# Design review: a minibinder against an Oscillospiraceae zinc ribbon protein

The binder covers a two-part surface on its target, a zinc ribbon domain-containing protein from Oscillospiraceae. The target's N-terminal helices present aromatic and aliphatic side chains among lysines, while its C-terminal strands and loops offer a smaller, partly polar patch.

Target sequence: MNFFEELTVKVKKGAKTAVKASGDVANFTKNKMLLADLKDQIREKEMKIGHIVYCKSKEIECEYDGEDIEILCGEIESLKGKIADVELEINEFKNAKICENCGAASNKNNDYCPKCGHKF

Starting design, a helical minibinder of 76 residues: SDKYEKKLIKLIKFLRKKAKKDPKARRIVAYYRKKFYKAVKEGNDKKIMIIILLLFYEAADDIDIFSFFDDDDDDQ

Predicted starting complex, target first:
């Protein structure tokens, strides 16, 4: 069994532990996933807007009848605001030293983990 | 099913593909592979998950999030 297959096995067995895994590295991974989800939501709403405009241009029925472009635009702007907040959190974490024992983020100048005492 | 678990599995698939093409990603994978197997031998499930998350943190720091979600293609 290769390394990536063993990673998959451990993730499948440790899914509850991964959700409960404390430490800043778990929060960083969650923030990366949230960022991807927010961007995907924007892409979906932009696709709907584009389809509505295309259908209007061709004078054909739109699959997204009842969707309002102004409402979709407002939702996109709200999502962009959330993306900016998540990106700030990700960037703050980027320069951290991460404890291999507990997953806590630390100042790069620390010789020991401030949470669990593990020597870097 | 667990949405978090599914996303972690997608990250593993993406990392496998990246390590085929990117020498930096390959070196990071090799480093954490050693730590992973040491943690498995110790039976320390918490440390195993921390090492997996560290692997993603180190290897995925320059990944375009859009490319990550489009990485379902079978390359062989």
């Amino acid at each position: 069994m290769n390394f990536f297959e063993e990673l998959t096995v451990k993730v499948k067995k440790g899914a509850k532990t991964a959700v409960k895994a404390s430490g800043d590295v778990a929060n960083f991974t969650k923030n990366k996933m949230l960022l991807a989800d927010l961007k995907d939501q924007i892409r979906e709403k932009e696709m709907k807007i584009g389809h509505i405009v295309y259908c209007k241009s061709k004078e054909i029925e739109c699959e997204y009848d009842g969707e309002d472009i102004e409402i979709l635009c407002g939702e996109i702007e709200s999502l962009k605001g959330k993306i900016a907040d998540v990106e700030l959190e990700i960037n703050e974490f980027k320069n951290a030293k991460i404890c291999e024992n507990c997953g806590a983020a630390s100042n790069k100048n620390n010789d020991y983990c401030p949470k669990c005492g593990h020597k870097f | 099913s667990d949405k978090y678990e599914k996303k972690l599995i997608k990250l593993i698939k993406f990392l496998r593909k990246k390590a085929k093409k990117d020498p930096k990603a390959r070196r990071i994978v090799a480093y954490y592979r050693k730590k992973f197997y040491k943690a498995v031998k110790e039976g320390n499930d918490k440390k195993i998950m921390i090492i997996i998350l560290l692997l993603f943190y180190e290897a995925a720091d320059d990944i375009d999030i859009f490319s990550f979600f489009d990485d379902d293609d079978d390359d062989q």

All structures and binding effects described here are computed rather than measured. Each candidate adds binder mutations to the baseline, the best design so far.

## Candidate 1

Ile9Ser with Phe36Ala sends computed binding sharply down. In the baseline, Ile9 on helix 1 rests against target Thr8 and Lys12, and Phe36 on helix 2 lies among target Phe3, Glu6, Leu7 and Lys10. The candidate has no reliable bound arrangement. Both mutations remove nonpolar surface, so either could be responsible.

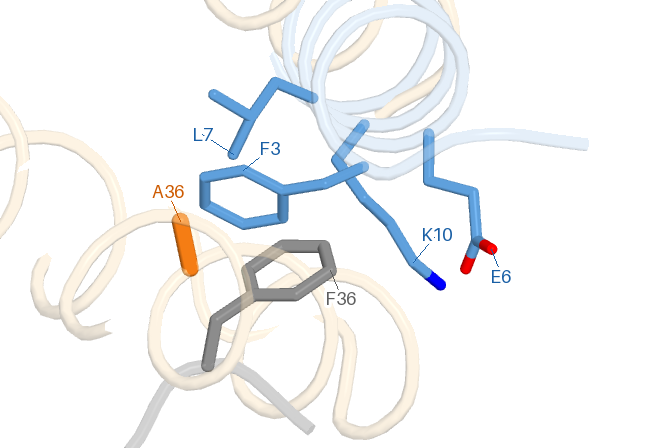
Phe36Ala, overlaid on the baseline pose, with the old side chain in gray, the new one in orange and target Phe3, Glu6, Leu7 and Lys10 in blue. Here and below, any dashes link polar atoms that lie close in one sampled model; some don't hold up in repeat predictions, and the text doesn't count them.

## Candidate 2

Leu54Gln and Ile65Gln are predicted to be tolerated, with no gain, so the baseline stays. Leu54 on helix 3 contacts target Val25, Ile98 and Glu100, whereas glutamine keeps only Ile98. Gln65 on helix 4 grazes target Arg43. New contacts from binder Leu11 and Asp64 may offset the loss.

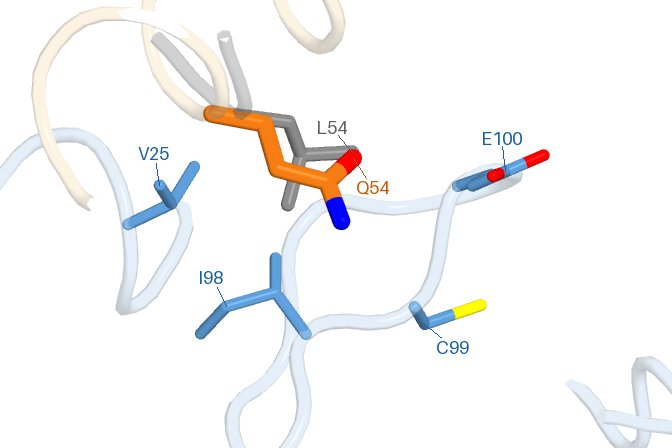
Leu54Gln beside target Val25, Ile98, Cys99 and Glu100.

## Candidate 3

With Ile12Tyr, Ile50Arg, Leu53Ile and Ile65Met, predicted affinity decreases. The binder shifts, and Tyr12 only brushes target Phe4, Leu7 and Thr8, where isoleucine sits snugly. Arg50 forms a salt bridge with target Asp24, Ile53 exchanges target Val25, Ala26 and Thr29 for Phe28, and Met65 finds no lasting partner. Poorer nonpolar fit may outweigh the new charge pair.

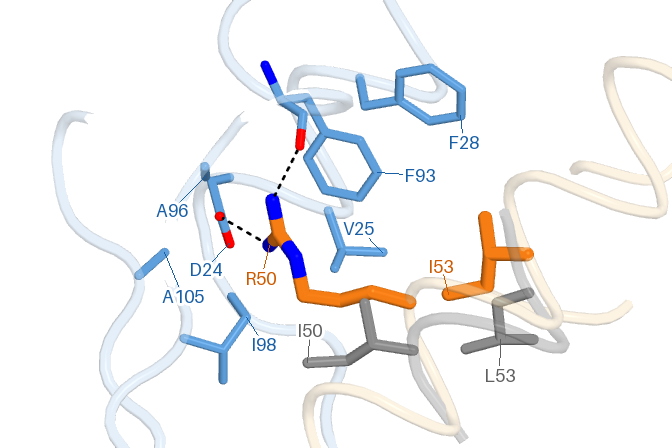
Ile50Arg and Leu53Ile near target Asp24, Val25, Phe28 and Phe93, with the old binder overlaid on the new pose.

## Candidate 4

The combination of Phe36Met and Tyr57Gln is strongly disfavored by the calculation. No dependable complex emerges. Two interface rings disappear: Phe36 beside target Phe3 and Leu7, and Tyr57, which meets target Phe28, Phe93 and Ile98 and hydrogen-bonds to the backbone of Phe93 and Lys94. Their contributions cannot be separated here.

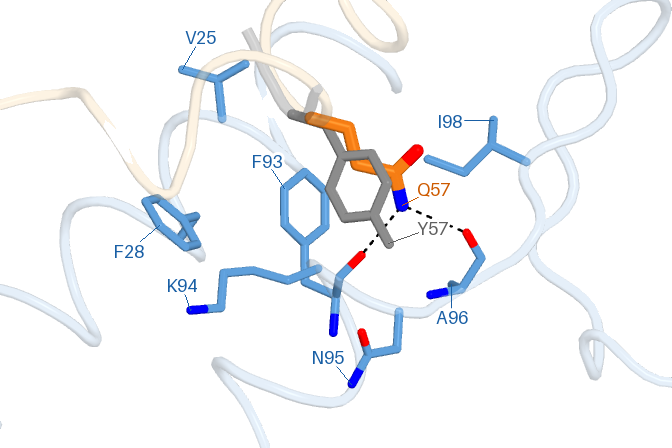
Tyr57Gln with target Phe28, Phe93, Lys94 and Ile98.

## Candidate 5

After Lys35Pro and Ile65Val, computed binding goes down. Binder Lys35 loses its salt bridge to target Glu100, neither new residue holds a steady contact, and the binder moves. Proline lacks both the charge and a backbone amide hydrogen, so it may also distort helix 2.

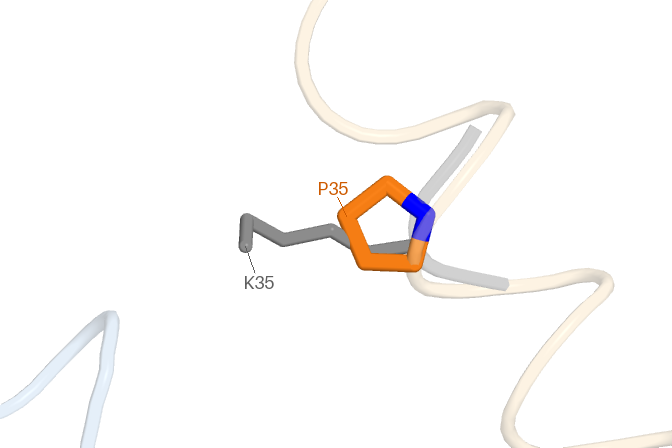
Lys35Pro, with the old binder overlaid on the new pose and no target residue near enough to draw.

## Candidate 6

Glu5Arg, Lys7Glu, Arg16Glu and Val40Phe are predicted to be severely damaging. The original residues touch target Lys12, Met33, Phe4 and Lys10, respectively, and the candidate cannot be placed reliably. Three charges reverse along helix 1. Repulsion between the new Arg5 and target Lys12 is one possible cause.

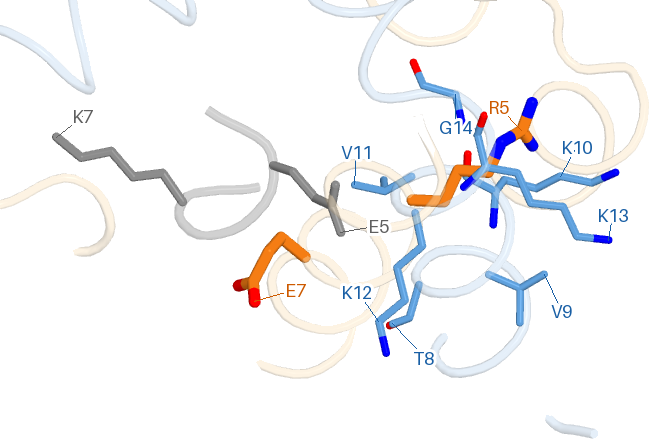
Lys7Glu and Glu5Arg on the baseline pose, with target Thr8, Lys10, Val11 and Lys12.

## Candidate 7

With Leu8Val, Ala19Leu, Phe36Ser and Ile50Tyr, predicted affinity decreases steeply. Baseline Leu8 meets target Val11 and Met33, Ala19 skims target Phe4, and Ile50 lies against target Glu100, Cys102 and Gly103. The new contacts are uncertain. Losing the binder's Phe36 ring is again a suspect, though any of the mutations could contribute.

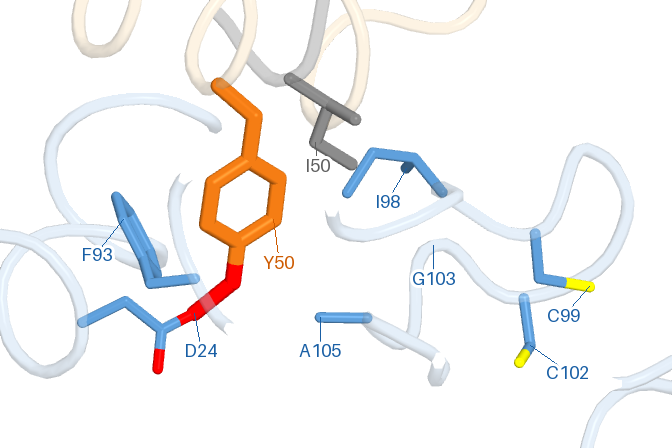
Ile50Tyr with target Asp24, Phe93, Ile98 and Cys102.

## Candidate 8

Arg33Thr plus Leu54Gln takes computed binding far down. No trustworthy bound model results. Because Leu54Gln is tolerated in candidate 2, suspicion falls on Arg33Thr or on the pairing. Binder Arg33 leans on target Phe3, and short, branched threonine probably cannot cover that ring as well.

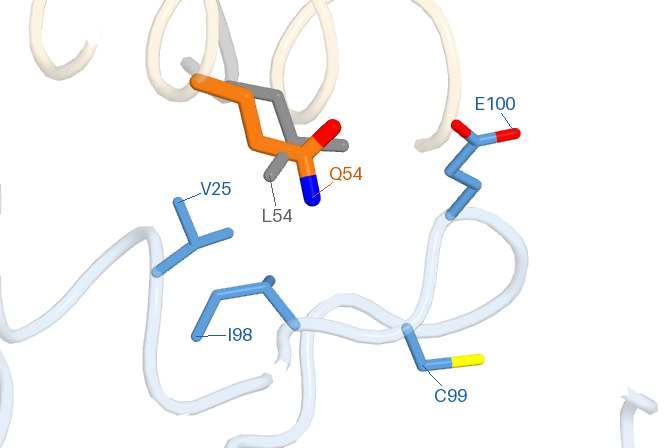
Leu54Gln on the baseline pose, near target Val25, Ile98 and Glu100.

## Candidate 9

Leu15Met, Ala19Ser, Lys35Leu and Leu54Trp are heavily disfavored by the calculation. The binder's placement is unresolved. The first two mutations alter residues beside target Phe4, and Leu35 cannot form the salt bridge to target Glu100. Tryptophan may also be too bulky for the space Leu54 fills beside target Val25 and Ile98.

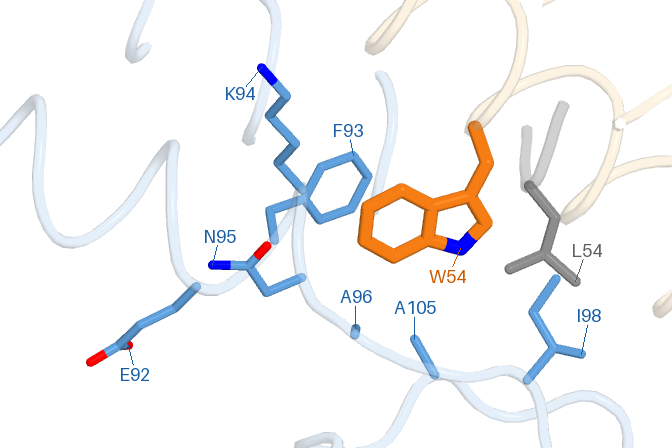
Leu54Trp with target Phe93, Lys94, Ala96 and Ile98.

## Candidate 10

Tyr4Phe, Arg16Ile, Arg33Lys and Tyr57Trp leave predicted affinity about the same, and none is carried forward. Binder Phe4 still meets target Lys30 and Met33, while Ile16 and Lys33 keep their contacts with target Phe4 and Phe3, respectively. Trp57 touches target Lys32, Phe93 and Lys94 without tyrosine's hydrogen bonds, suggesting those bonds are dispensable.

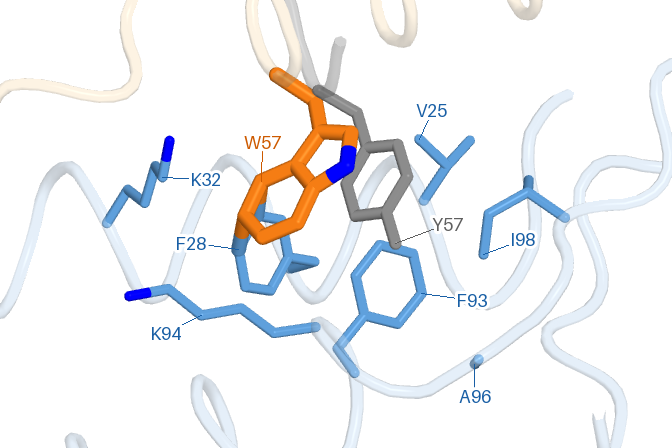
Tyr57Trp among target Phe28, Lys32, Phe93 and Lys94.

## Candidate 11

The pair Leu54Lys and Tyr57Pro is predicted to be highly damaging. Both original residues contact target Ile98, and the candidate finds no convincing position. Lysine brings a charge to a partly nonpolar patch, while proline may disrupt binder helix 3.

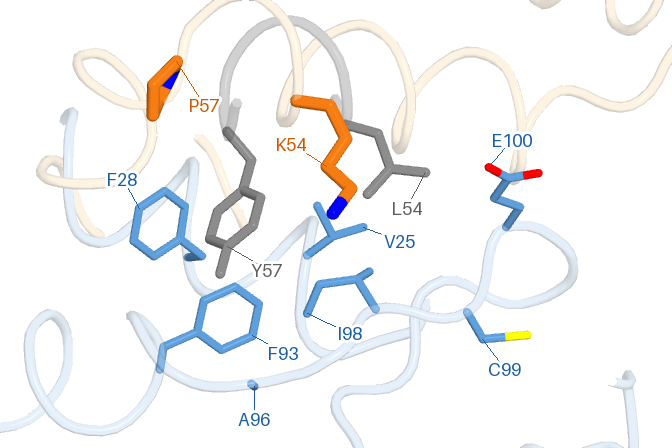
Leu54Lys and Tyr57Pro on the baseline pose, with target Val25, Phe28, Phe93 and Ile98.

## Candidate 12

With Arg33His, Phe36Ile, Lys47Arg and Phe69Leu, computed binding goes down greatly. The new interface cannot be modelled with confidence. In the baseline, Lys47 only grazes target Glu100 and Phe69 has no stable partner, so the likelier cause lies with binder positions 33 and 36, which both cover target Phe3.

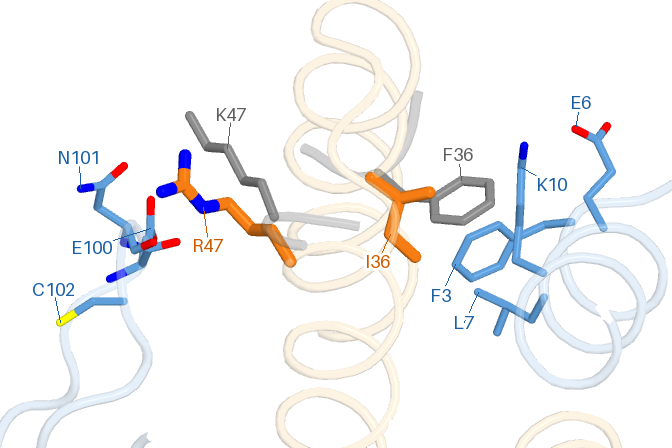
Phe36Ile and Lys47Arg on the baseline pose, with target Phe3, Leu7, Glu100 and Asn101.

## Candidate 13

With Leu8Gln, Lys47Arg, Ile50Asn and Tyr57Ala, predicted affinity increases greatly, and all four enter the baseline. Arg47 reaches target Glu100, Asn101 and His118, hydrogen-bonding to Asn101. Asn50 forms hydrogen bonds with target Ser22 and the Glu100 backbone, which isoleucine's side chain cannot do. These polar groups plausibly suit the target's loops better.

Ala57 gives up target Phe93, Lys94 and Ile98 and sits against Phe28, Thr29 and Lys32, perhaps letting helix 3 settle closer. Gln8 retains leucine's partners, and binder Lys7 gains a salt bridge to target Asp37. No single mutation can take the credit.

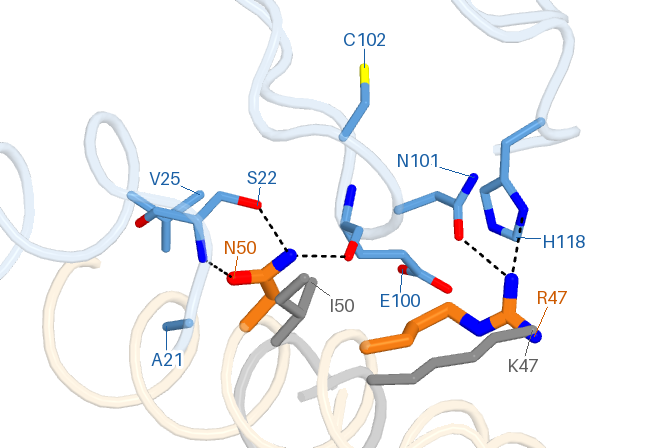
Ile50Asn and Lys47Arg with target Ser22, Glu100, Asn101 and His118.

## Candidate 14

Arg16Gly and Ala60Leu are predicted to be advantageous together, and both join the baseline. Leu60 meets the same target residues as alanine, Lys32 and Met33, probably burying more of their long side chains. Gly16 keeps only a faint contact with target Phe4, while binder Phe56 gains one with target Thr29. Fuller packing along helix 3 is a plausible explanation, but neither mutation is tested alone.

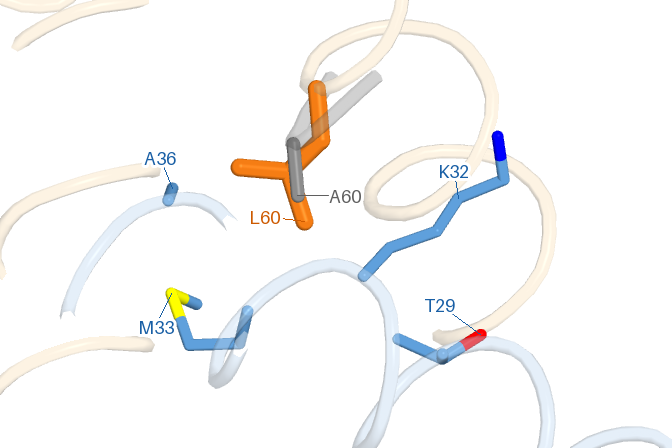
Ala60Leu beside target Thr29, Lys32, Met33 and Ala36.

## Candidate 15

Arg47Met, Leu53Tyr, Ala57Trp and Leu60Val are strongly disfavored by the calculation. Met47 loses the salt bridge that Arg47 makes with target Glu100 in this baseline, and Val60 no longer covers target Met33. Tyr53 adds target Ala21, and Trp57 adds target Ile90 and Ile98, but the extra reach apparently fails to compensate.

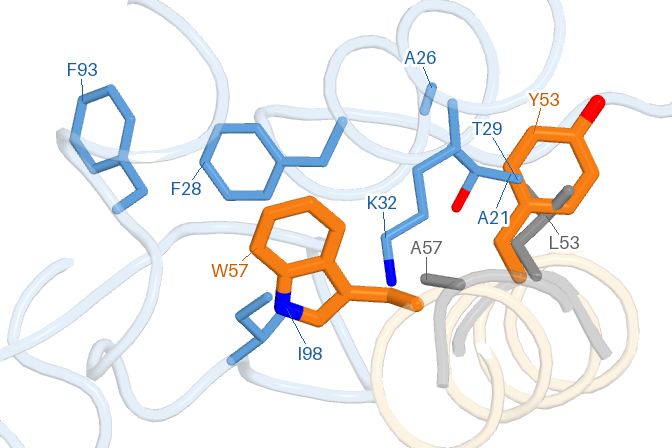
Ala57Trp and Leu53Tyr with target Ala21, Phe28, Thr29, Lys32 and Ile98.

## Candidate 16

Phe36Leu, Asn50Val, Leu53Tyr and Leu54Trp drive computed binding steeply down. Leu36 keeps target Phe3 but loses Glu6, Leu7 and Lys10. Val50 forfeits the baseline's hydrogen bonds to the target backbone at Glu100 and Asn101. Tyr53 again adds target Ala21, and Trp54 trades target Glu100 for Phe93. Both parts of the interface appear to suffer.

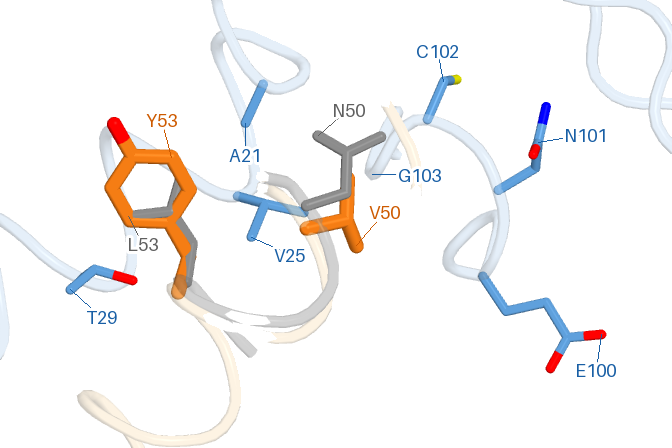
Asn50Val and Leu53Tyr with target Val25, Thr29, Glu100, Asn101 and Cys102.

## What the target wants from a binder

Candidate 14 is the best design overall, with a confidently modelled interface and far better predicted binding than the start. It carries Leu8Gln, Arg16Gly, Lys47Arg, Ile50Asn, Tyr57Ala and Ala60Leu.

Final sequence: SDKYEKKQIKLIKFLGKKAKKDPKARRIVAYYRKKFYKAVKEGNDKRIMNIILLLFAEALDDIDIFSFFDDDDDDQ

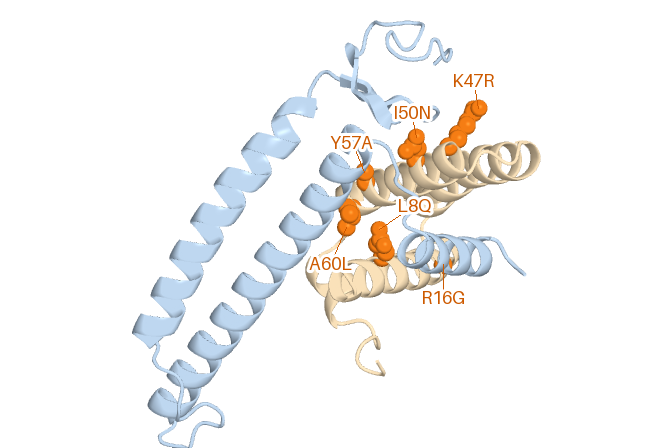
The final complex, with the target in pale blue, the binder in pale orange and side chains that differ from the start as orange spheres.

Against target Phe3, Phe4 and Leu7, the predictions favor binder Phe36, Ile12 and a long side chain, arginine or lysine, at position 33. Every candidate that replaces Phe36 fares much worse, although each also carries other mutations.

Along the target stretch from Val25 to Met33, they favor leucines at binder positions 53, 54 and 60, with alanine sufficient at 57. Around target Glu100 and Asn101, they favor positive charge at binder positions 35 and 47 and a compact hydrogen-bonding residue, asparagine, at 50.

The predictions argue against proline in the interface helices, bulky aromatics at binder positions 50, 53 and 54, and multiple charge reversals on helix 1. Because these preferences all come from combined mutations, each remains an inference about its own position.